Side-chain preferences of a nanobody designed against Corynebacterium Fic

The target was the cell filamentation protein Fic from Corynebacterium, with the sequence: MTPEQLLLVAREFCAQHKVTVTNFGALVAAASLSTAKMEGIAIHGNRVQAARAMRDLLVAYPALNAHNDAFATVCARVYMEIEDRLSLR

The starting nanobody, numbered sequentially and not by an antibody scheme, was: QVQLVESGGGLVQAGGSLRLSCAASGLSPFIYRLGWFRQAPGKEREFVAAITYGGRTYYADSVKGRFTISRDNSKNTQYLQMNSLKPEDTAVYYCAALSLVTGYSPEEADYWGQGTQVTVSS

This is the structural model for those sequences.
């Protein structure tokens, strides 16, 4: 997931829940974590692990002024939806 | 703001095929799951098929193996290929979009098309 994609998720969430982004660095960090590699090797074993890591990061390092637990769950859900094509034949 | 425009409905004989299309505008494709529901006269609206941004597909048991959903994310358009049609497939078919941001109601879409009639004659 790119930072631009995550920002669009945050915009829609903020509009629905009447909250604001107070830490754009948290959004960039979460998006970067979701695709993180070391020496060209992905640091997450699968997409579920990446989604969980991104959720946990956003809980620990809030991006919004409120409702960050709910936002973290939504971001993980959107990540799973985007990455779901790995099972195609 | 958000518009879902359906096309491709009509009258077809049993065993025939139809292809439905739904063009979406005013929404970001990766935030929304796209799908199809249908409603026959005197029945509740029922789930038919859905497709994720990543291309994972879901089907109702009654249409598995006969219907195929696909999407073109660059055009923000989804398609339902309906093969081996039966009279019991007769219904109004609705294009639907479910926001992943608001989604506590996976069987309720946030946006609906106007519906397109599919009639399968024996």
């Amino acid at each position: 997931m790119t930072p631009e994609q995550l920002l669009l998720v945050a915009r829609e969430f903020c509009a629905q829940h009447k909250v604001t982004v107070t830490n754009f660095g948290a959004l960039v960090a979460a998006a970067s974590l979701s695709t993180a590699k070391m020496e060209g090797i992905a640091i997450h074993g699968n997409r579920v692990q990446a989604a969980r890591a991104m959720r946990d990061l956003l809980v620990a390092y809030p991006a919004l002024n409120a409702h960050n637990d709910a936002f973290a769950t939504v971001c993980a859900r959107v990540y799973m939806e985007i990455e779901d094509r790995l099972s195609l034949r | 703001q958000v518009q879902l425009v359906e096309s491709g409905g009509g009258l077809v004989q049993a065993g025939g095929s139809l292809r439905l299309s739904c063009a979406a505008s005013g929404l970001s494709p990766f935030i929304y799951r796209l799908g199809w529901f249908r409603q026959a006269p005197g029945k509740e609206r029922e789930f038919v098929a859905a497709i994720t941004y990543g291309g994972r597909t879901y089907y109702a048991d009654s249409v598995k193996g006969r219907f195929t959903i696909s999407r073109d994310n660059s055009k923000n358009t989804q398609y339902l290929q309906m093969n081996s049609l039966k009279p019991e497939d007769t219904a109004v078919y609705y294009c639907a979009a479910l926001s992943l941001v608001t989604g506590y109601s996976p069987e309720e879409a946030d946006y609906w098309g106007q519906g397109t009639q599919v009639t399968v004659s024996s």

All structures and changes in binding described here were predicted by computation, and none was measured.

The first variant combined I31L in CDR1, G54Q in CDR2 and L98R in CDR3. I31 had rested against target E12, G54 had formed backbone hydrogen bonds with target E81 and R85, and L98 had no stable contact. The edits were predicted to strengthen binding greatly, and this variant became the baseline, the design on which further edits were made. L31 lay against target L8, V9 and V78, plausibly better company for a hydrophobic side chain than a glutamate. Q54 hydrogen-bonded to the backbone of target I82 and reached loop residues D84 and R85. R98 made no lasting contact, which pointed toward the other two edits without isolating either.

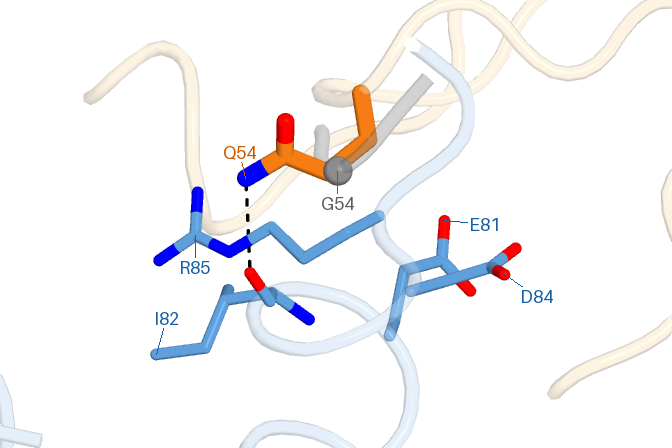
G54Q beside target E81, I82, D84 and R85, with the old side chain gray, the new one orange and target residues blue. Only one of the repeated predictions is pictured each time, with dashes for its possible hydrogen bonds; the text goes by what most predictions agree on, which may be fewer bonds.

Next came R56N, V101Y and G103D. R56 had formed a salt bridge with target D84 and touched L86, V101 had nestled against target E12, F13 and V74, and G103 had grazed target R77. Predicted binding was much weaker. The variant could not be placed reliably on the target, so a lost salt bridge and crowding by the tyrosine remained conjectures.

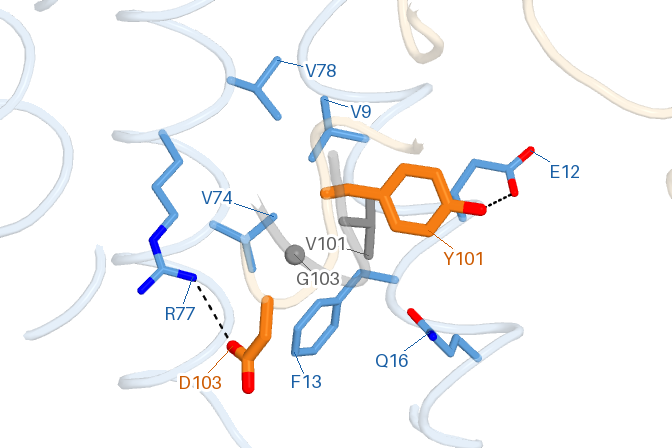
V101Y and G103D among target E12, F13, V74 and R77.

R33I, S99K and L100N altered three contacts with the target's helices: the salt bridge from R33 to target E81, the hydrogen bond from S99 to target E12, and the fit of L100 against target V78 and E81. The combination was predicted to be severely damaging, and no dependable model of the complex emerged. Removing a positive charge and making a hydrophobic contact polar may both have undermined the interface around E81.

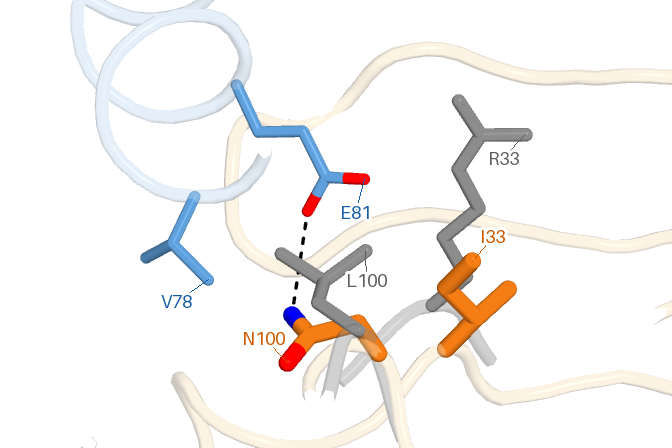
L100N and R33I near target V78 and E81.

Another variant carried Y32V, Y53K and G55N. Y32 had hydrogen-bonded to target E12, while Y53 had only brushed target E81 and I82, and G55 target L86. Binding was predicted to weaken sharply. The binding geometry was uncertain, and the modest original contacts did not single out a cause.

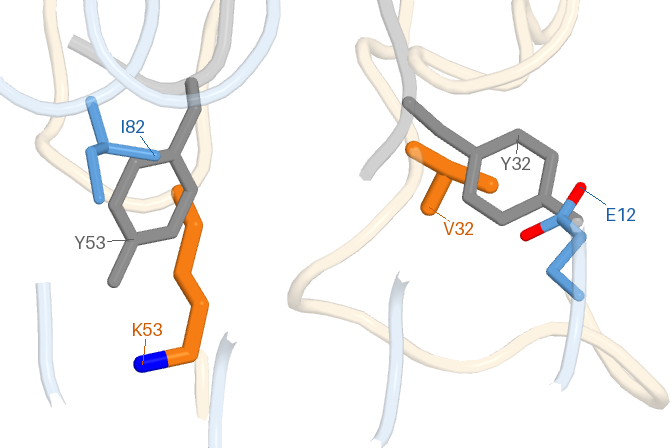
Y53K and Y32V with target E12 and I82.

Y32N, Q54T and S99M changed both residues that hydrogen-bonded to target E12, along with the glutamine bonded to the backbone of target I82. A large loss of binding was predicted, with no trustworthy structure. Methionine cannot replace the serine hydroxyl, and threonine lacks the reach of glutamine, so several polar contacts may have gone at once.

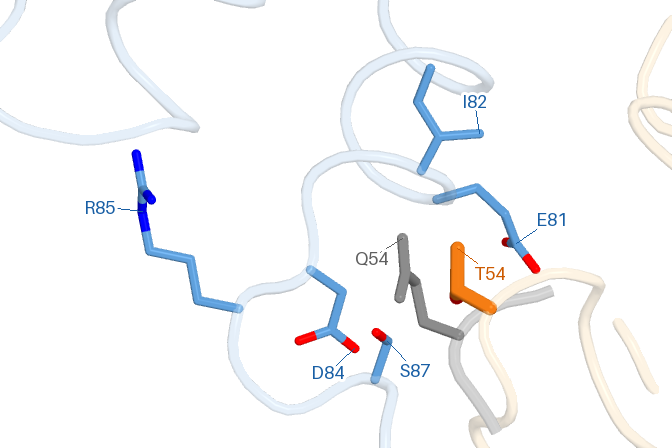
Q54T beside target E81, I82, D84 and R85.

R33K, L100G and Y104F were then made together. R33 had paired with target E81, L100 had covered target V78 and E81, and Y104 had leaned on target R77. These edits were predicted to be highly damaging, and the nanobody's position was left unresolved. Glycine removes the leucine's contact surface and loosens the loop, while lysine keeps the charge of arginine but not its hydrogen-bonding geometry; either could have mattered.

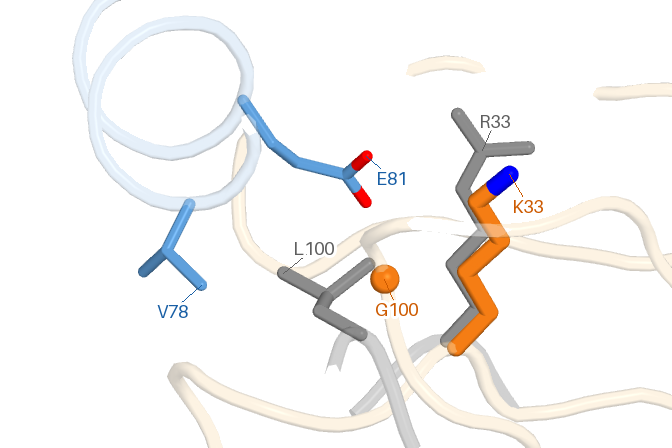
L100G and R33K near target V78 and E81, with the variant superimposed on the baseline pose.

The following variant made S99N, Y104F and E107Y, all in CDR3. S99 had hydrogen-bonded to target E12, Y104 had contacted target R77, and E107 had no persistent partner. It was predicted to strengthen binding and became the baseline. N99 kept the bond to E12, and F104 spread across target R77, V78 and E81, perhaps because the ring settled more closely without its hydroxyl. The gain, which no single edit could claim, came although binder Y32 lost its bond to E12 and binder L31 its contact with V78.

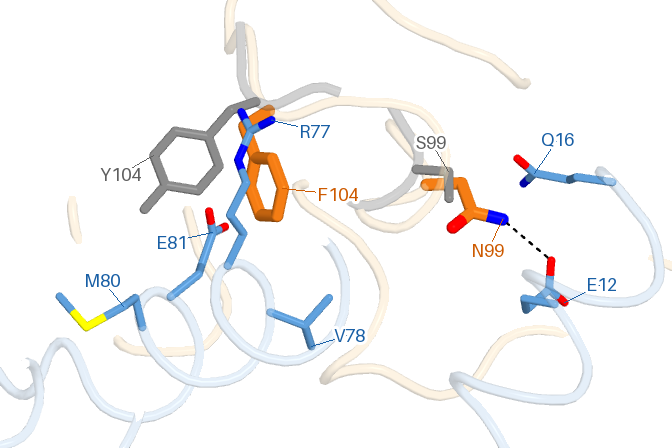
Y104F and S99N with target E12, R77, V78 and E81.

On this baseline, L31Y, R56I and L100V were tried. L31 had sat against target L8 and V9, R56 had engaged target D84 and L86, and L100 had touched target E81. The prediction was for far weaker binding. No reliable complex was obtained, but isoleucine cannot form a salt bridge, and tyrosine may have been too large for the site of L31.

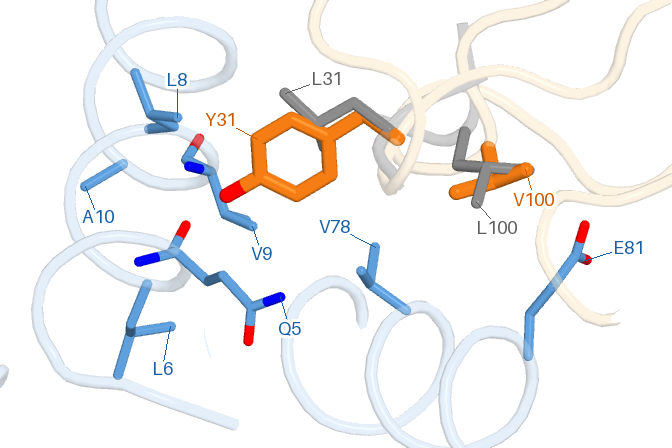
L31Y and L100V near target L8, V9, V78 and E81, with the variant overlaid on the baseline pose.

Q54S was combined with the reversions N99S and F104Y. Q54 had spanned target I82, D84 and R85, N99 had bonded to target E12, and F104 had covered target R77, V78 and E81. This set was predicted to weaken binding. S54 touched only D84 and Y104 only R77. S99 still bonded to E12, and binder Y32 regained its own bond there, but this apparently did not repay the lost packing.

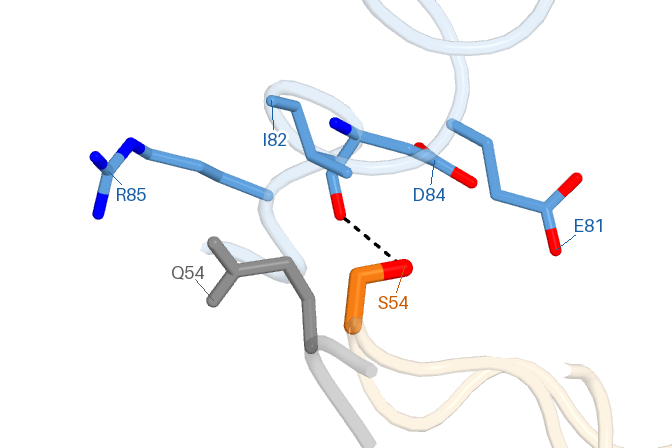
Q54S beside target E81, I82, D84 and R85.

In the variant with S28T, Y53R and R56Y, the old residues had respectively skimmed target L8, rested on target I82, and paired with target D84 while touching L86. The edits were predicted to be strongly damaging. Neither T28 nor R53 held a contact, and Y56 lay against target R85, which binder Q54 no longer reached. Losing both the salt bridge and the aromatic cover for I82 was a likely explanation.

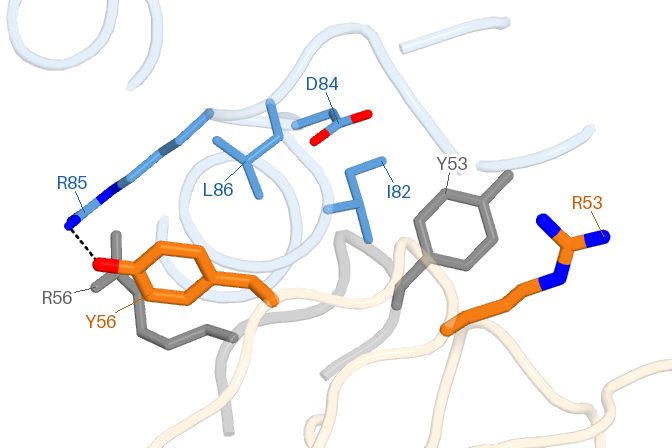
R56Y and Y53R with target I82, D84, R85 and L86.

L31F, G55D and L100V replaced the leucine on target L8 and V9, a glycine in slight contact with target L86, and the leucine on target E81. Predicted binding fell steeply, and the models gave no credible arrangement. An aspartate may have been repelled by this acidic part of the target, and the reshaped hydrophobic residues may have fitted less well.

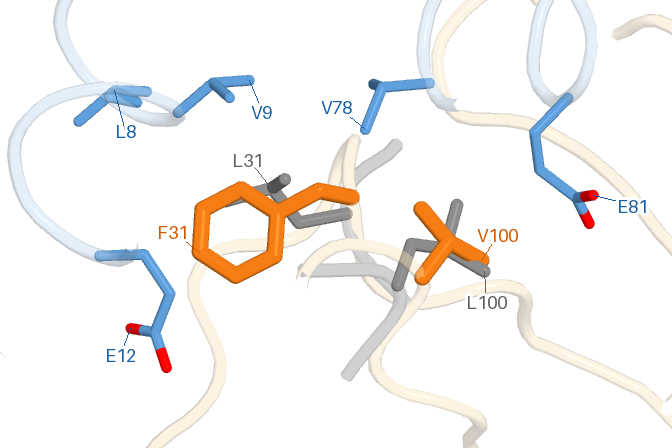
L31F and L100V among target L8, V9, E12, V78 and E81.

S28T, Q54G and N99S followed. S28 had been at the margin of target L8, Q54 had contacted target I82, D84 and R85, and N99 had bonded to target E12. The variant was predicted to be damaging. T28 and S99 behaved much like their predecessors, whereas G54 made only a backbone hydrogen bond with target S87, and binder T102 lost its bond to target Q16. As with serine, a small residue at position 54 seemed unable to replace the glutamine's packing.

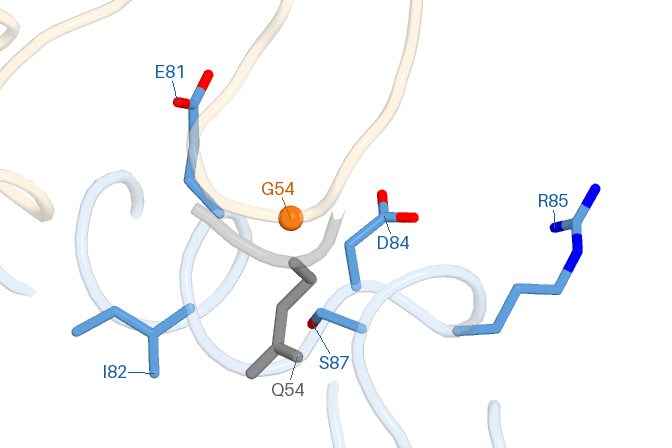
Q54G near target I82, D84, R85 and S87.

Q54D, R56P and T102I exchanged three polar side chains, which had bonded respectively to the target's I82 backbone, D84 and Q16. They were predicted to weaken binding substantially. D54 formed a salt bridge with target R85, P56 touched target D84 and L88, and I102 lost steady contact. The new ion pair apparently could not make up for the interactions given up.

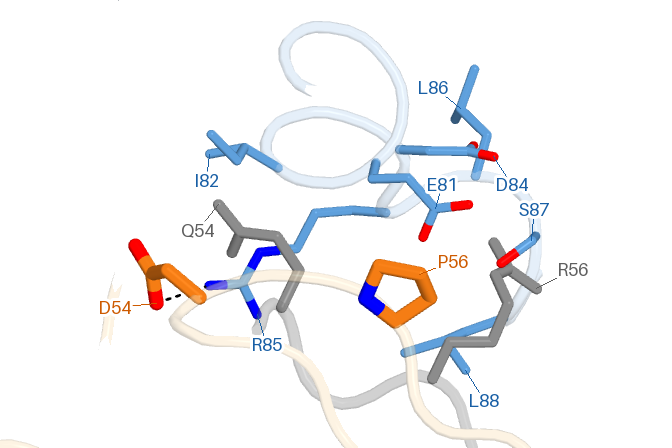
Q54D and R56P with target I82, D84, R85, L86 and L88.

R33N, R56I and F104D replaced the arginines paired with target E81 and D84 and the ring lying across target R77, V78 and E81. The predicted damage was severe. The nanobody shifted on the target, N33 and I56 made only glancing contacts, and D104 made no stable one. Binder R98 took up a salt bridge with E81, but binder T52 and Y53 lost their contacts, suggesting that the replaced residues had together helped hold CDR2 in place.

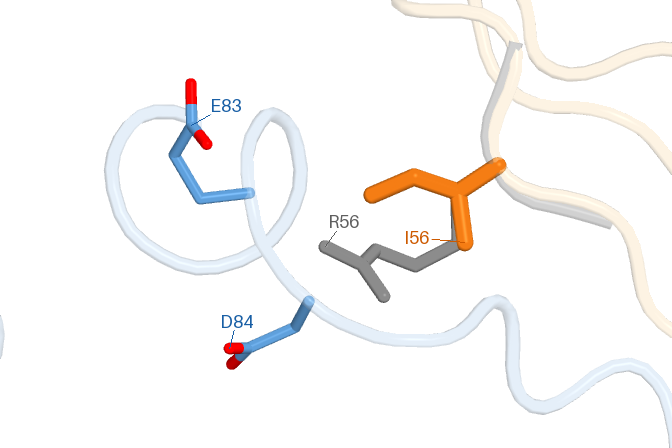
R56I near target E83 and D84, with the baseline nanobody superimposed on the variant's pose.

L31I, Q54S and N99S were made at positions that had contacted the target's L8 and V9, its I82, D84 and R85, and its E12, respectively. Much weaker binding was predicted. I31 lay against E12 instead of the hydrophobic pair, S54 bonded to the backbone of target E81 and D84, and S99 retained the bond to E12. Q54S and N99S had cost less when accompanied by F104Y, which suggested that leucine suited position 31 better than its beta-branched isomer.

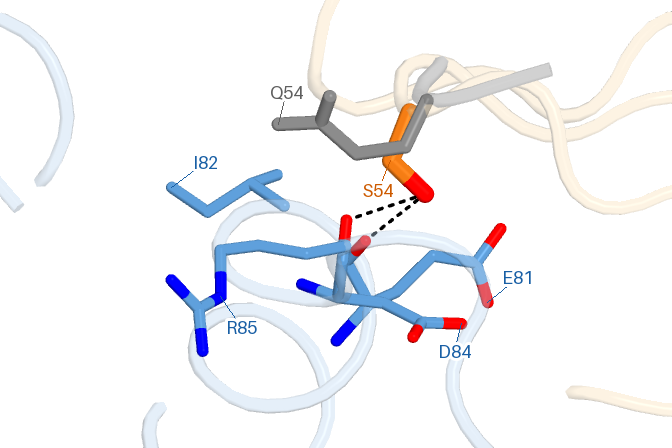
Q54S with target E81, I82, D84 and R85.

L31H, R33F and L100Y put rings in place of the leucine on target L8 and V9 and of two residues facing target E81. This was predicted to be very damaging, and no well-defined binding mode was found. Phenylalanine cannot balance the charge of E81, and the three rings may also have fitted poorly.

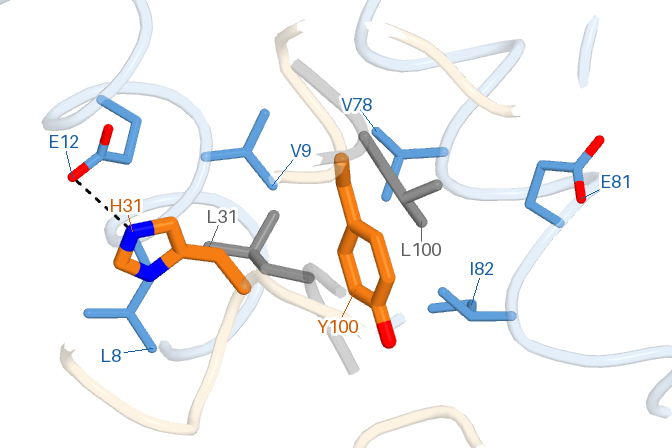
L31H and L100Y near target L8, V9, V78 and E81.

Q54G, R56Q and F104Y were then combined. Q54 and R56 had together held the target's I82 and its loop from D84 to L86, and F104 had lain over target R77, V78 and E81. Binding was predicted to weaken greatly. G54 and Q56 scarcely reached the target, and Y104 contacted R77 alone. Since Q54G and F104Y had each appeared in milder losses, the missing salt bridge to D84 was a likely contributor, although the effects may simply have accumulated.

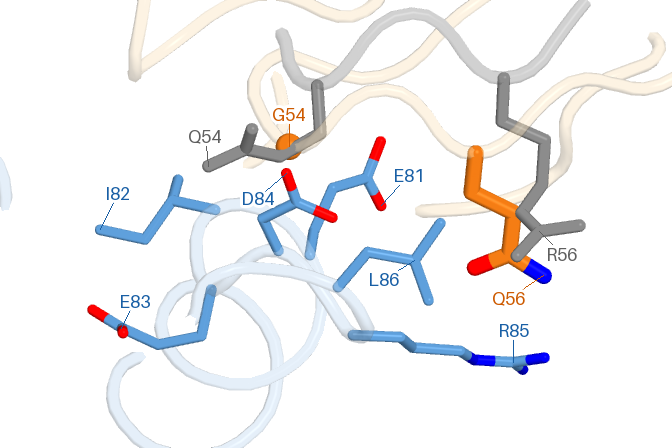
Q54G and R56Q beside target residues E81 to L86.

With L31F, T52L and F104S, the affected contacts were those of L31 with target L8 and V9, T52 with target E81, and F104 with target R77, V78 and E81. A marked weakening was predicted. F31 traded V9 for target E12, L52 stayed on E81, and S104 had no lasting partner. The loss of the ring at position 104 and a poorer fit at position 31 were plausible causes.

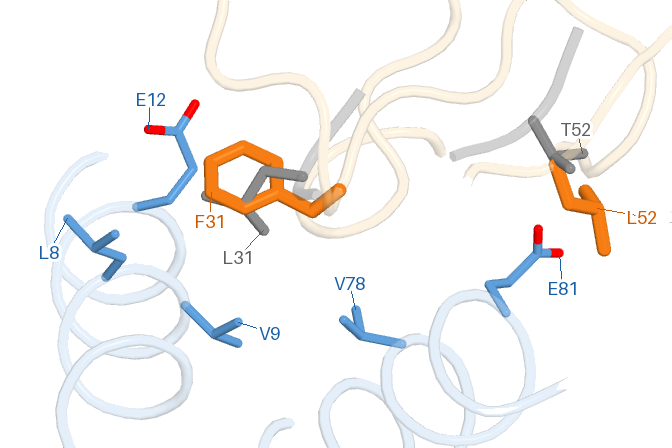
L31F and T52L with target L8, V9, E12, V78 and E81.

N99K, L100T and F104D changed the CDR3 residues that had bonded to target E12, touched target E81 and covered target R77, V78 and E81, respectively. The variant was predicted to be heavily damaging. K99 nevertheless formed a salt bridge with E12, and T100 contacted V78 and E81. D104 retained only R77, while binder F30 lost target V9 and binder Q54 lost target R85. Exchanging a hydrophobic ring for a carboxylate near E81 may have outweighed the new contacts.

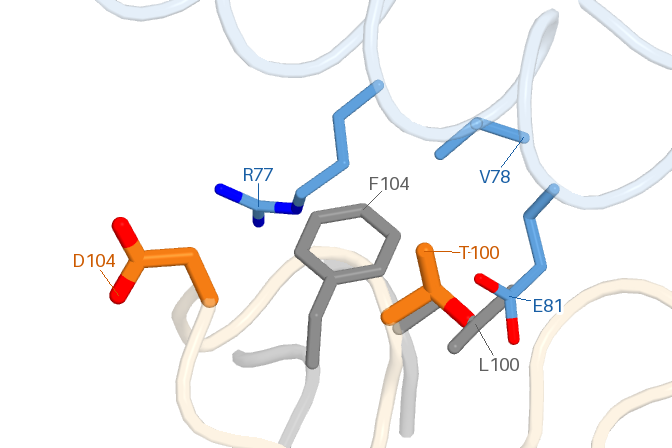
L100T and F104D beside target R77, V78 and E81.

The best design overall carried I31L, G54Q, L98R, S99N, Y104F and E107Y. It had a confidently modelled interface and was predicted to bind far more strongly than the starting nanobody.

Its sequence was: QVQLVESGGGLVQAGGSLRLSCAASGLSPFLYRLGWFRQAPGKEREFVAAITYQGRTYYADSVKGRFTISRDNSKNTQYLQMNSLKPEDTAVYYCAARNLVTGFSPYEADYWGQGTQVTVSS

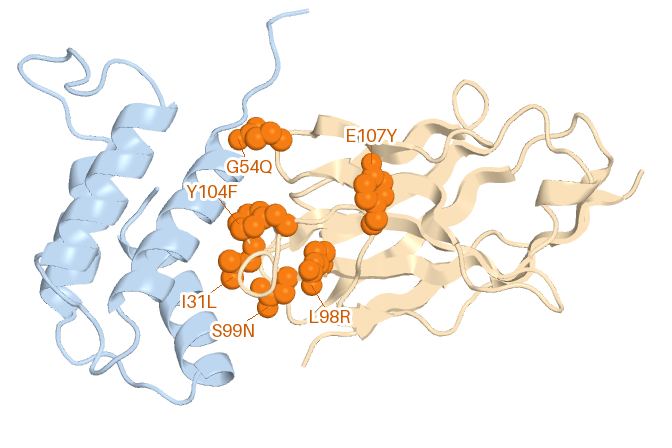
The final complex, with the target pale blue, the nanobody pale orange and side chains that differ from the start as orange spheres.

Because edits always came in groups, the preferences of individual positions were inferred. The predictions favored a binder that covered the hydrophobic surface of the target's helices, with F30 on target Q5, L8, V9 and I82, leucine at position 31 on target L8 and V9, and Y53 on target I82. In CDR3 they favored L100 against target E81, the compact V101 by target F13 and V74, and phenylalanine at position 104 across target R77, V78 and E81. Around these contacts, they favored arginines at positions 33 and 56 for target E81 and D84, a long, neutral glutamine at position 54 for the backbone of target I82, and small polar residues at positions 99 and 102 for target E12 and Q16. Binder R98 and Y107 had no evident role at the interface.

The predictions disfavored every variant that replaced binder R33, R56 or L100, shortened Q54, put a ring or a beta-branched residue in place of L31, or exchanged F104 for a small polar or acidic residue. New salt bridges elsewhere did not compensate when this arrangement of hydrophobic packing and flanking polar bonds was disturbed.